Interviewer: How does a nanobody grip a mostly helical site where acidic side chains sit right beside greasy ones? That is the problem posed by this XRE family transcriptional regulator from Abiotrophia.

The target sequence, possibly one domain of the protein: MFVENDYILRQIKQIIRNLASLTNLQTVFDLLSDTINVQDEATVLKVTNAYYAELIRIKLQSKDSEYMERLSHNSGLPLHALNKMVSGEEMLNKEQVELLKAYFGD

The starting nanobody, numbered sequentially along its chain: QLQLVESGGGLVQAGGSMRLSCAASRNISSYGTGWHRQAPGKQRELVAKIVFEITIYADSVKGRFTISRDNTKNTVYLQMNSLKVEDTAVYYCAAFDSKDLKKYWGQGTQVTVSS

The two are predicted to dock like this:
Amino acid sequence: MFVENDYILRQIKQIIRNLASLTNLQTVFDLLSDTINVQDEATVLKVTNAYYAELIRIKLQSKDSEYMERLSHNSGLPLHALNKMVSGEEMLNKEQVELLKAYFGD
Amino acid sequence: QLQLVESGGGLVQAGGSMRLSCAASRNISSYGTGWHRQAPGKQRELVAKIVFEITIYADSVKGRFTISRDNTKNTVYLQMNSLKVEDTAVYYCAAFDSKDLKKYWGQGTQVTVSS
């Protein structure tokens, strides 16, 4: 049985739910290191995108209507790229993910 | 590099207990650390892992095995209770550094559970 995006997303959701404010990107990789191939750059990029997309989706539930615009401004990422990543339409590339890592302090 | 050395393995009767130790060559508080095992003819499988305050166990060992870590001694422990013949395997200590995505392995220690 191979690992699918839905499986990885379910694991990330459970990690965030159980750890809440203690969750960061390092914790996600520590917990998934035996489930995913951490030497495969494509897999690492997919997990990183899934983590940030879920983190942002949770923050959007707080009814802060300006959150995405503030995130775009402070991270330097285009708003449309962030919206596509959160919707699952298109992943951020490696360079774009580094901007999110810098913004979140990961 | 980080070196891991397991100890505490051996022969034990089914229903018995055993504690494995894994001594690390340097501080491991920032690593995800754990135990894997490989039985003859089978793939290596995760047994238990400790990351920060989180513990994860394989379903086959839940309630019987307990992982713990003593950061002052740079040591990870696996307490194995209610041992079954199916627990017979080589047990490996592992550590994962999420900053560089590197895994480190010990040499393994044999655990044999006799009926």
């Amino acid at each position: 049985m191979f690992v699918e995006n839905d499986y990885i997303l379910r694991q990330i959701k459970q990690i965030i739910r159980n750890l809440a404010s203690l969750t960061n990107l390092q914790t996600v990789f520590d917990l998934l290191s035996d489930t995913i191939n951490v030497q495969d750059e494509a897999t690492v990029l997919k997990v990183t995108n899934a983590y940030y997309a879920e983190l942002i989706r949770i923050k959007l539930q707080s009814k802060d209507s300006e959150y995405m615009e503030r995130l775009s401004h402070n991270s330097g990422l285009p708003l449309h790229a962030l919206n596509k990543m959160v919707s699952g339409e298109e992943m951020l590339n490696k360079e774009q993910v580094e901007l999110l890592k810098a913004y979140f302090g990961d | 590099q980080l070196q891991l050395v397991e100890s505490g393995g051996g022969l034990v009767q089914a229903g018995g207990s055993m504690r494995l130790s894994c001594a690390a060559s340097r501080n491991i508080s920032s690593y995800g650390t754990g135990w894997h095992r490989q039985a003859p003819g089978k793939q290596r499988e995760l047994v238990a892992k400790i990351v920060f305050e989180i513990t994860i166990y394989a379903d086959s060992v839940k309630g019987r095995f307990t992982i713990s870590r003593d950061n002052t001694k740079n040591t990870v422990y696996l307490q194995m209770n209610s041992l079954k013949v199916e627990d017979t395997a080589v047990y490996y200590c592992a550590a994962f550094d999420s900053k560089d995505l590197k895994k480190y392995w010990g040499q393994g220690t044999q655990v044999t559970v006799s009926s």

Designer: It has to pair with the charges while covering the nonpolar surface. The structures and binding effects here are all predictions, so they may be mistaken. At the start, binder H36, K49 and K103 gather around target D34. In the binder's CDR2 loop, V51 and I54 rest on target L31, while F96 and L101 in CDR3 cover target F29.

Interviewer: Call the best design so far the reference. What does the binder mutation F96->Y do?

Designer: Computed binding goes down. F96 lies against target F29, D30, S33 and V38, and with tyrosine the nanobody has no reliable placement. The added hydroxyl may be hard to accommodate there.

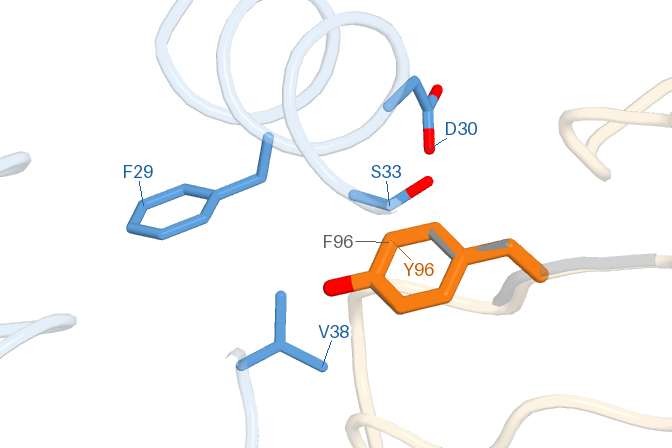
F96->Y overlaid on the reference pose, with the old side chain gray, the new one orange, and target F29, D30, S33 and V38 blue. The close-ups each come from a single predicted structure, whose polar contacts are dashed; the text counts only contacts that most of the models share.

Interviewer: And V51->M, in CDR2?

Designer: It is predicted to be deleterious. Valine fits against target D30 and L31, whereas the methionine design's position is uncertain. A longer, more flexible chain may suit that space poorly.

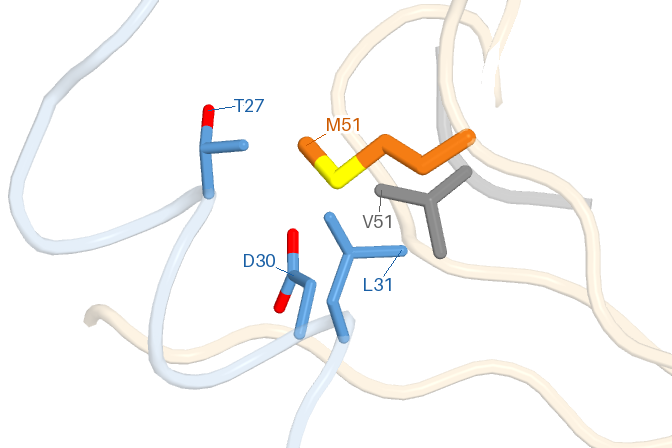
V51->M beside target T27, D30 and L31.

Interviewer: What about I56->L, F96->W and K99->R together?

Designer: The modelled interaction gets weaker. In the reference, I56 grazes target L31, and K99 in CDR3 leans on target Q26. The new design finds no convincing pose. Tryptophan could crowd the space F96 fills, but the three effects cannot be separated.

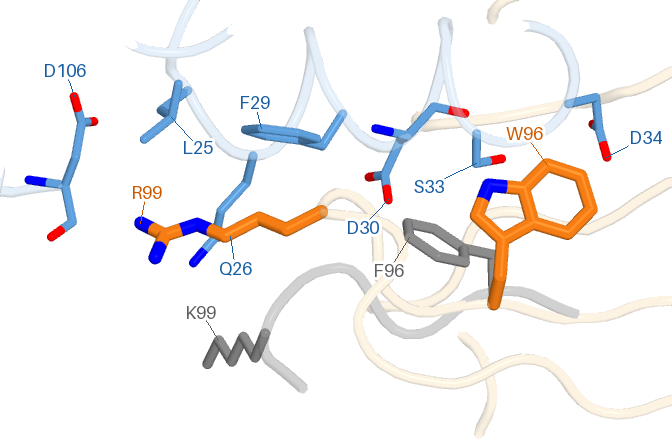
F96->W and K99->R on the reference pose, with target L25, Q26, F29, D30, S33, D34 and D106.

Interviewer: Suppose those positions take I56->F, F96->L and K99->Q.

Designer: That design is less likely to bind, by the model, and its contacts are unresolved. Leucine keeps position 96 greasy but lacks a flat ring, which may matter, as may either accompanying mutation.

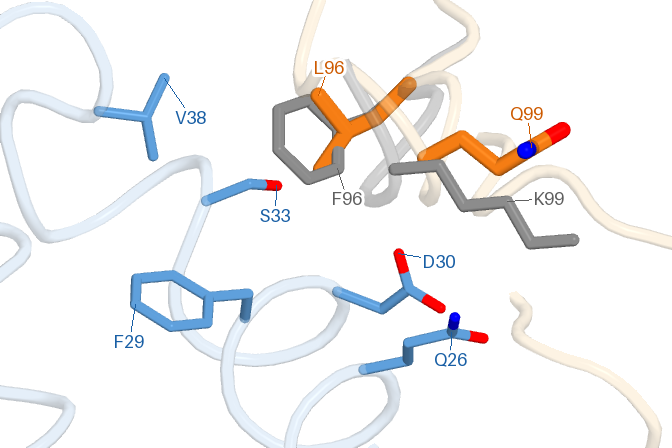
F96->L and K99->Q on the reference pose, with target Q26, F29, D30, S33 and V38.

Interviewer: How does F96->Y fare with K99->S?

Designer: The pair is predicted to be damaging. Serine lacks the long chain that lay on target Q26, and as with tyrosine alone, no dependable pose emerges. The start remains the reference.

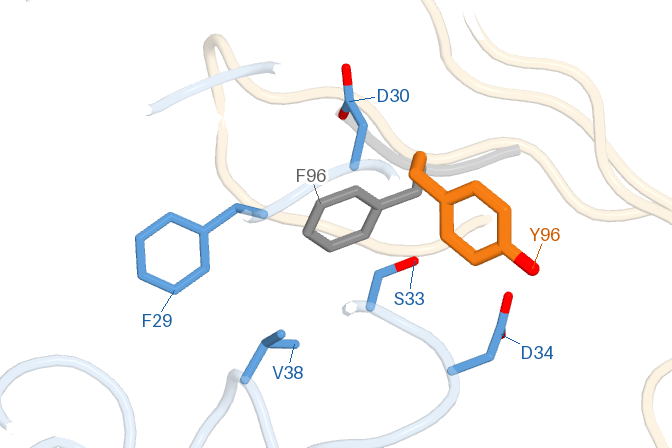
F96->Y on the reference pose, near target F29, D30, S33, D34 and V38.

Interviewer: What happens with G32->S in CDR1 and T55->I in CDR2?

Designer: Computed binding goes up, and both mutations are carried forward. The contacts do not explain why. Serine only brushes target D30, as glycine did, neither residue at 55 has a steady partner, and binder I54 loses its packing on target L31.

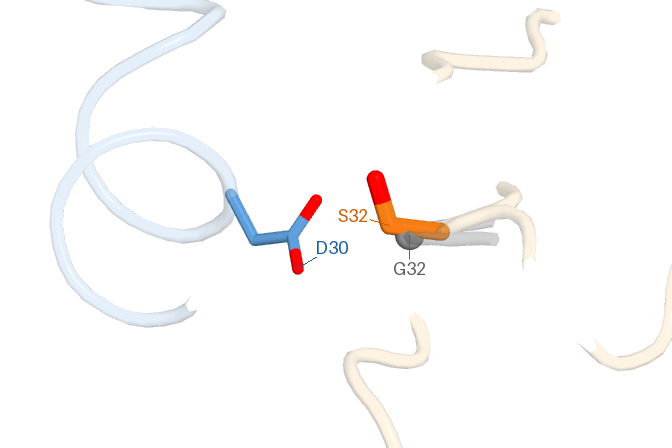
G32->S beside target D30.

Interviewer: And L101->S, in CDR3?

Designer: The modelled interaction gets much weaker. Leucine covers target F29 and V44, while its backbone hydrogen-bonds to target Q39. Serine could still offer that backbone, yet the pose becomes unreliable, which suggests that the nonpolar side chain matters.

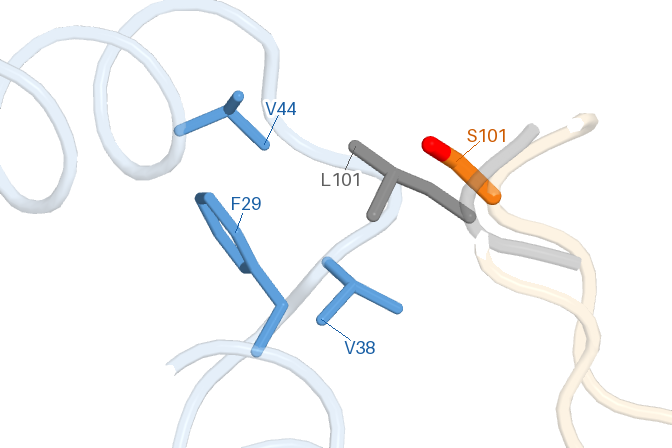
L101->S on the reference pose, with target F29, V38 and V44.

Interviewer: What about its neighbour, D100->T?

Designer: That is predicted to be beneficial, and it joins the reference. Neither side chain touches the target consistently, so contacts give no explanation. Removing a negative charge near an acidic surface might ease repulsion.

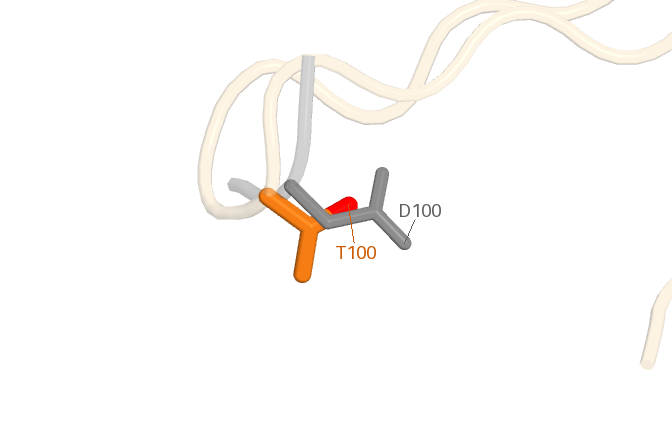
D100->T, with no target residue close enough to draw.

Interviewer: What does S98->R do in the same loop?

Designer: Computed binding goes down sharply. Serine touches target Q26 and hydrogen-bonds to target D30. Arginine lies against both and forms a salt bridge with D30, which binder K49 now does too. Those contacts look attractive and do not account for the drop. Confining a long, charged side chain may cost more than the bridge repays.

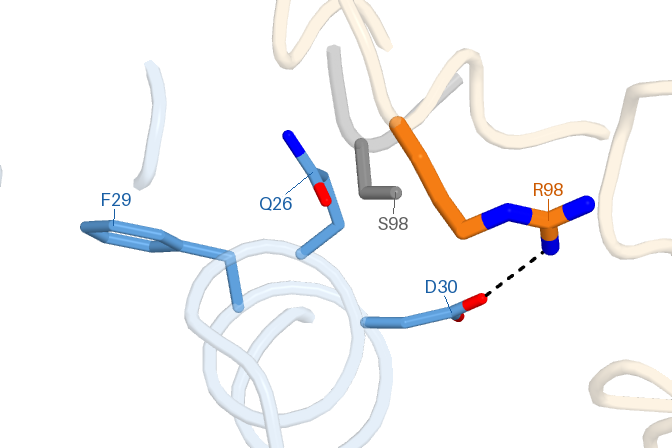
S98->R among target Q26, F29 and D30.

Interviewer: And F52->L in CDR2, paired with F96->Y?

Designer: By the model, this design is far less likely to bind. F52 has no regular target contact to lose, while tyrosine again alters the ring against target F29 and V38. The pose is uncertain, and a contribution from leucine cannot be excluded.

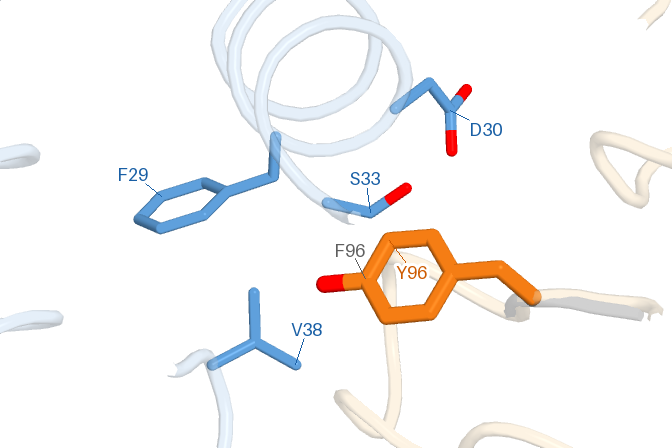
F96->Y beside target F29, D30, S33 and V38.

Interviewer: What comes of F52->Q, I54->V and F96->T?

Designer: The combination is predicted to be deleterious. CDR2 picks up contacts, including a hydrogen bond from Q52 to target T27, and V54 still reaches target L19. But T96 only skims target D30 and S33, leaving F29 and V38, and binder L101 lets go of target Q39 and V44. The gains in CDR2 apparently fail to offset a loosened CDR3.

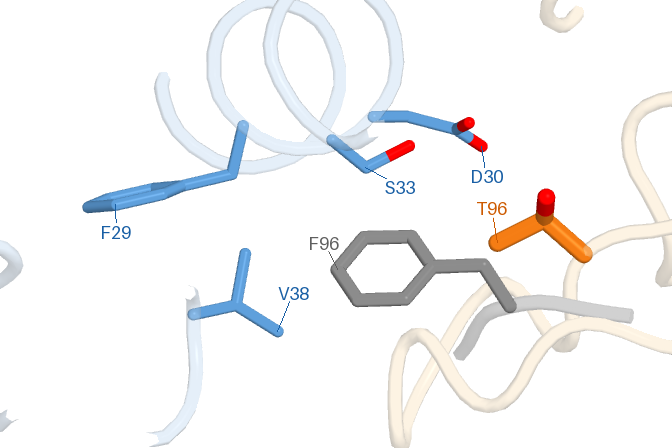
F96->T with target F29, D30, S33 and V38.

Interviewer: How about F96->R alone?

Designer: It is predicted to be severely damaging, and no trustworthy pose remains. Although target D30 is nearby, a charged group is probably a poor substitute for a ring against target F29 and V38.

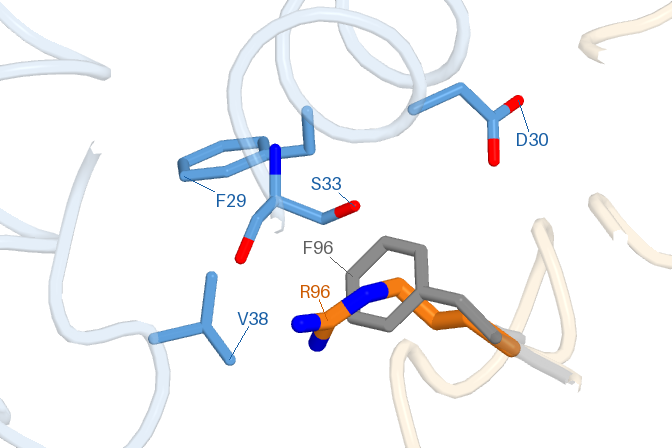
F96->R on the reference pose, with target F29, D30, S33 and V38.

Interviewer: What about F52->N, S98->Y and K99->Y?

Designer: The modelled interaction gets stronger, and all three enter the reference. Y98 gives up serine's hydrogen bond to target D30 but spreads across target L25, Q26 and F29. Y99 hydrogen-bonds to target Q26, which lysine was by now hardly touching, and N52 has no steady partner. Meanwhile, binder S32 loses a hydrogen bond to target D30, and binder L101 comes off target F29. Broader aromatic coverage plausibly helps, though no mutation can take sole credit.

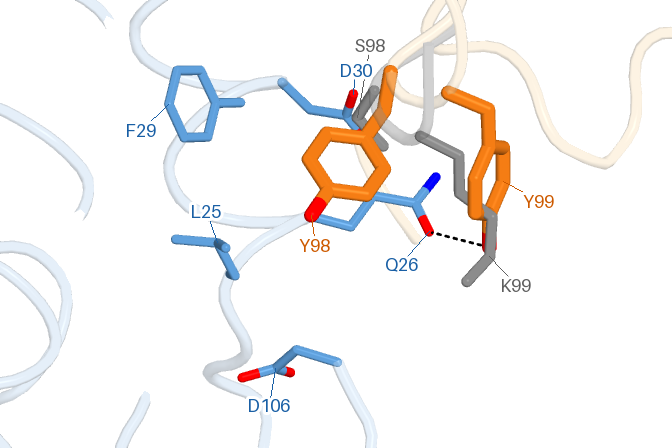
S98->Y and K99->Y with target L25, Q26, F29, D30 and D106.

Interviewer: On that reference, what do I54->V and F96->W do?

Designer: Computed binding goes down steeply. Valine shortens a side chain resting on target L19, and tryptophan enlarges the ring beside target F29. With the resulting pose in doubt, either could contribute.

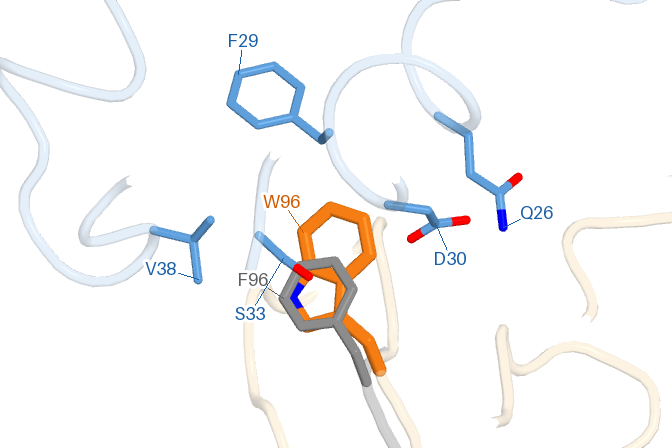
F96->W near target Q26, F29, D30, S33 and V38.

Interviewer: And Y98->K with K103->R?

Designer: The model makes this design less likely to bind. K98 touches target Q26 and D30 but abandons L25 and F29. Binder F96 also loses target F29, though L101 regains it, and binder Y99 trades its hydrogen bond to target Q26 for packing. R103 preserves the salt bridge to target D34 and the bond to the S33 backbone, so the missing tyrosine seems the likelier cause.

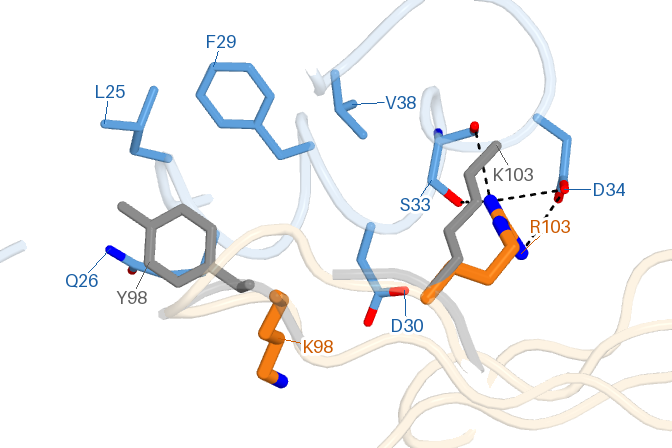
Y98->K and K103->R with target L25, Q26, F29, D30, S33, D34 and V38.

Interviewer: What is the effect of F96->P?

Designer: It is predicted to be strongly deleterious, with no clear docking arrangement. Proline probably cannot span target F29 to V38 as phenylalanine does, and it may also distort the binder's backbone.

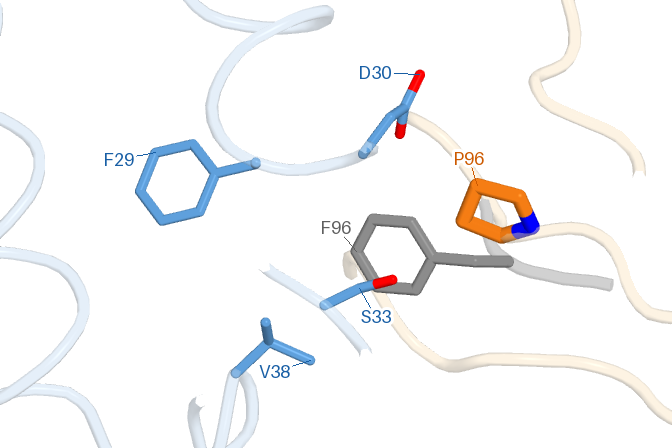
F96->P beside target F29, D30, S33 and V38.

Interviewer: And S30->R in CDR1, together with F96->G?

Designer: The modelled interaction gets far weaker. In the reference, binder S30 hydrogen-bonds through its backbone to target Q26, but arginine's contacts cannot be assigned. Glycine removes the whole side chain at 96 and presumably leaves a gap, although its effect is not isolated.

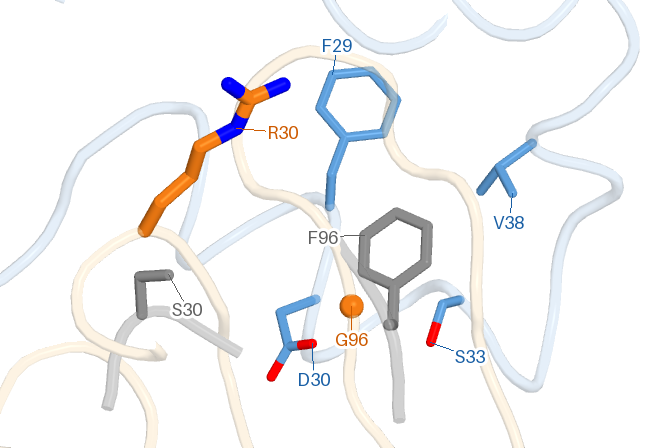
F96->G and S30->R, with target F29, D30, S33 and V38.

Interviewer: How does F96->Q fare?

Designer: Computed binding goes down a long way. The nanobody adopts a different pose, with glutamine against target L31 instead of phenylalanine's partners. A polar amide seems unable to hold the original arrangement.

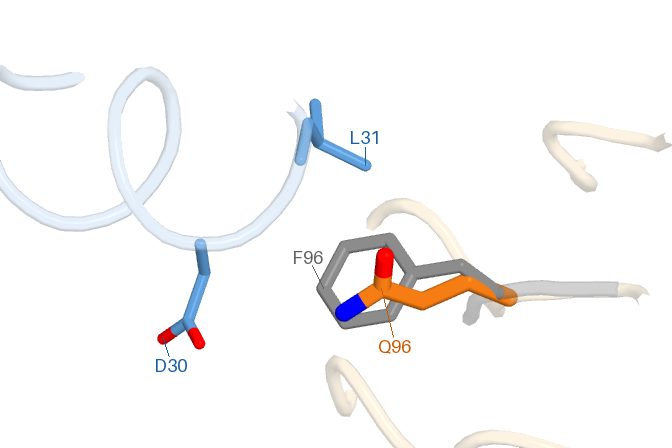
F96->Q with the old binder overlaid on the new pose, near target D30 and L31.

Interviewer: And F96->H?

Designer: That is predicted to be highly damaging, and the binder cannot be placed with confidence. Histidine is aromatic but smaller and more polar, so a ring alone appears insufficient against target F29 and V38.

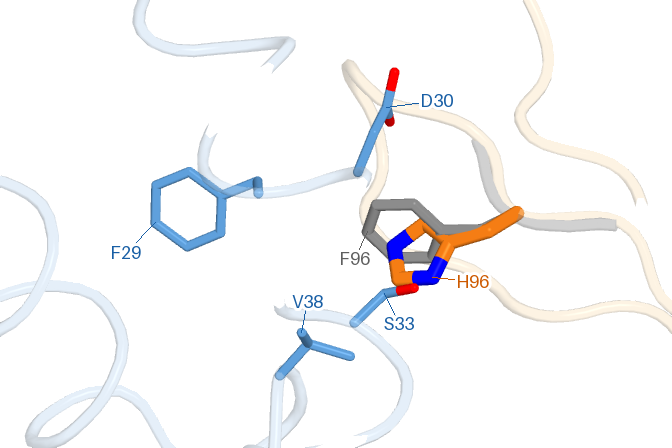
F96->H on the reference pose, with target F29, D30, S33 and V38.

Interviewer: Which design ranks highest overall?

Designer: The one carrying G32->S, F52->N, T55->I, S98->Y, K99->Y and D100->T. By the model, it is far more likely to bind than the start, though confidence in its interface is only moderate.

Its sequence: QLQLVESGGGLVQAGGSMRLSCAASRNISSYSTGWHRQAPGKQRELVAKIVNEIIIYADSVKGRFTISRDNTKNTVYLQMNSLKVEDTAVYYCAAFDYYTLKKYWGQGTQVTVSS

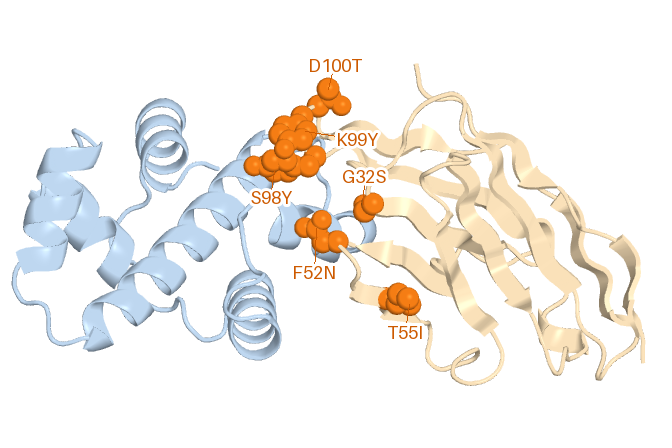
The whole final complex, with the target pale blue, the binder pale orange and side chains that differ from the start as orange spheres.

Interviewer: So what does this target want from a binder?

Designer: The predictions favor phenylalanine at 96, against target F29, D30, S33 and V38. Every design replacing it ranks lower, even with tyrosine. Around it they favor nonpolar L101 against target V44 and compact V51 against target D30 and L31. Tyrosines at 98 and 99, favored as a set with N52, cover target L25 and F29 and hydrogen-bond to Q26. Neutral threonine is preferred to aspartate at 100, and S32 with I55 is favored for unclear reasons.

Binder H36, K49 and K103 supply the polar partners for target D34, although none is varied alone. The predictions argue against methionine at 51, serine at 101 and long, positive side chains at 98, even where an extra salt bridge can form.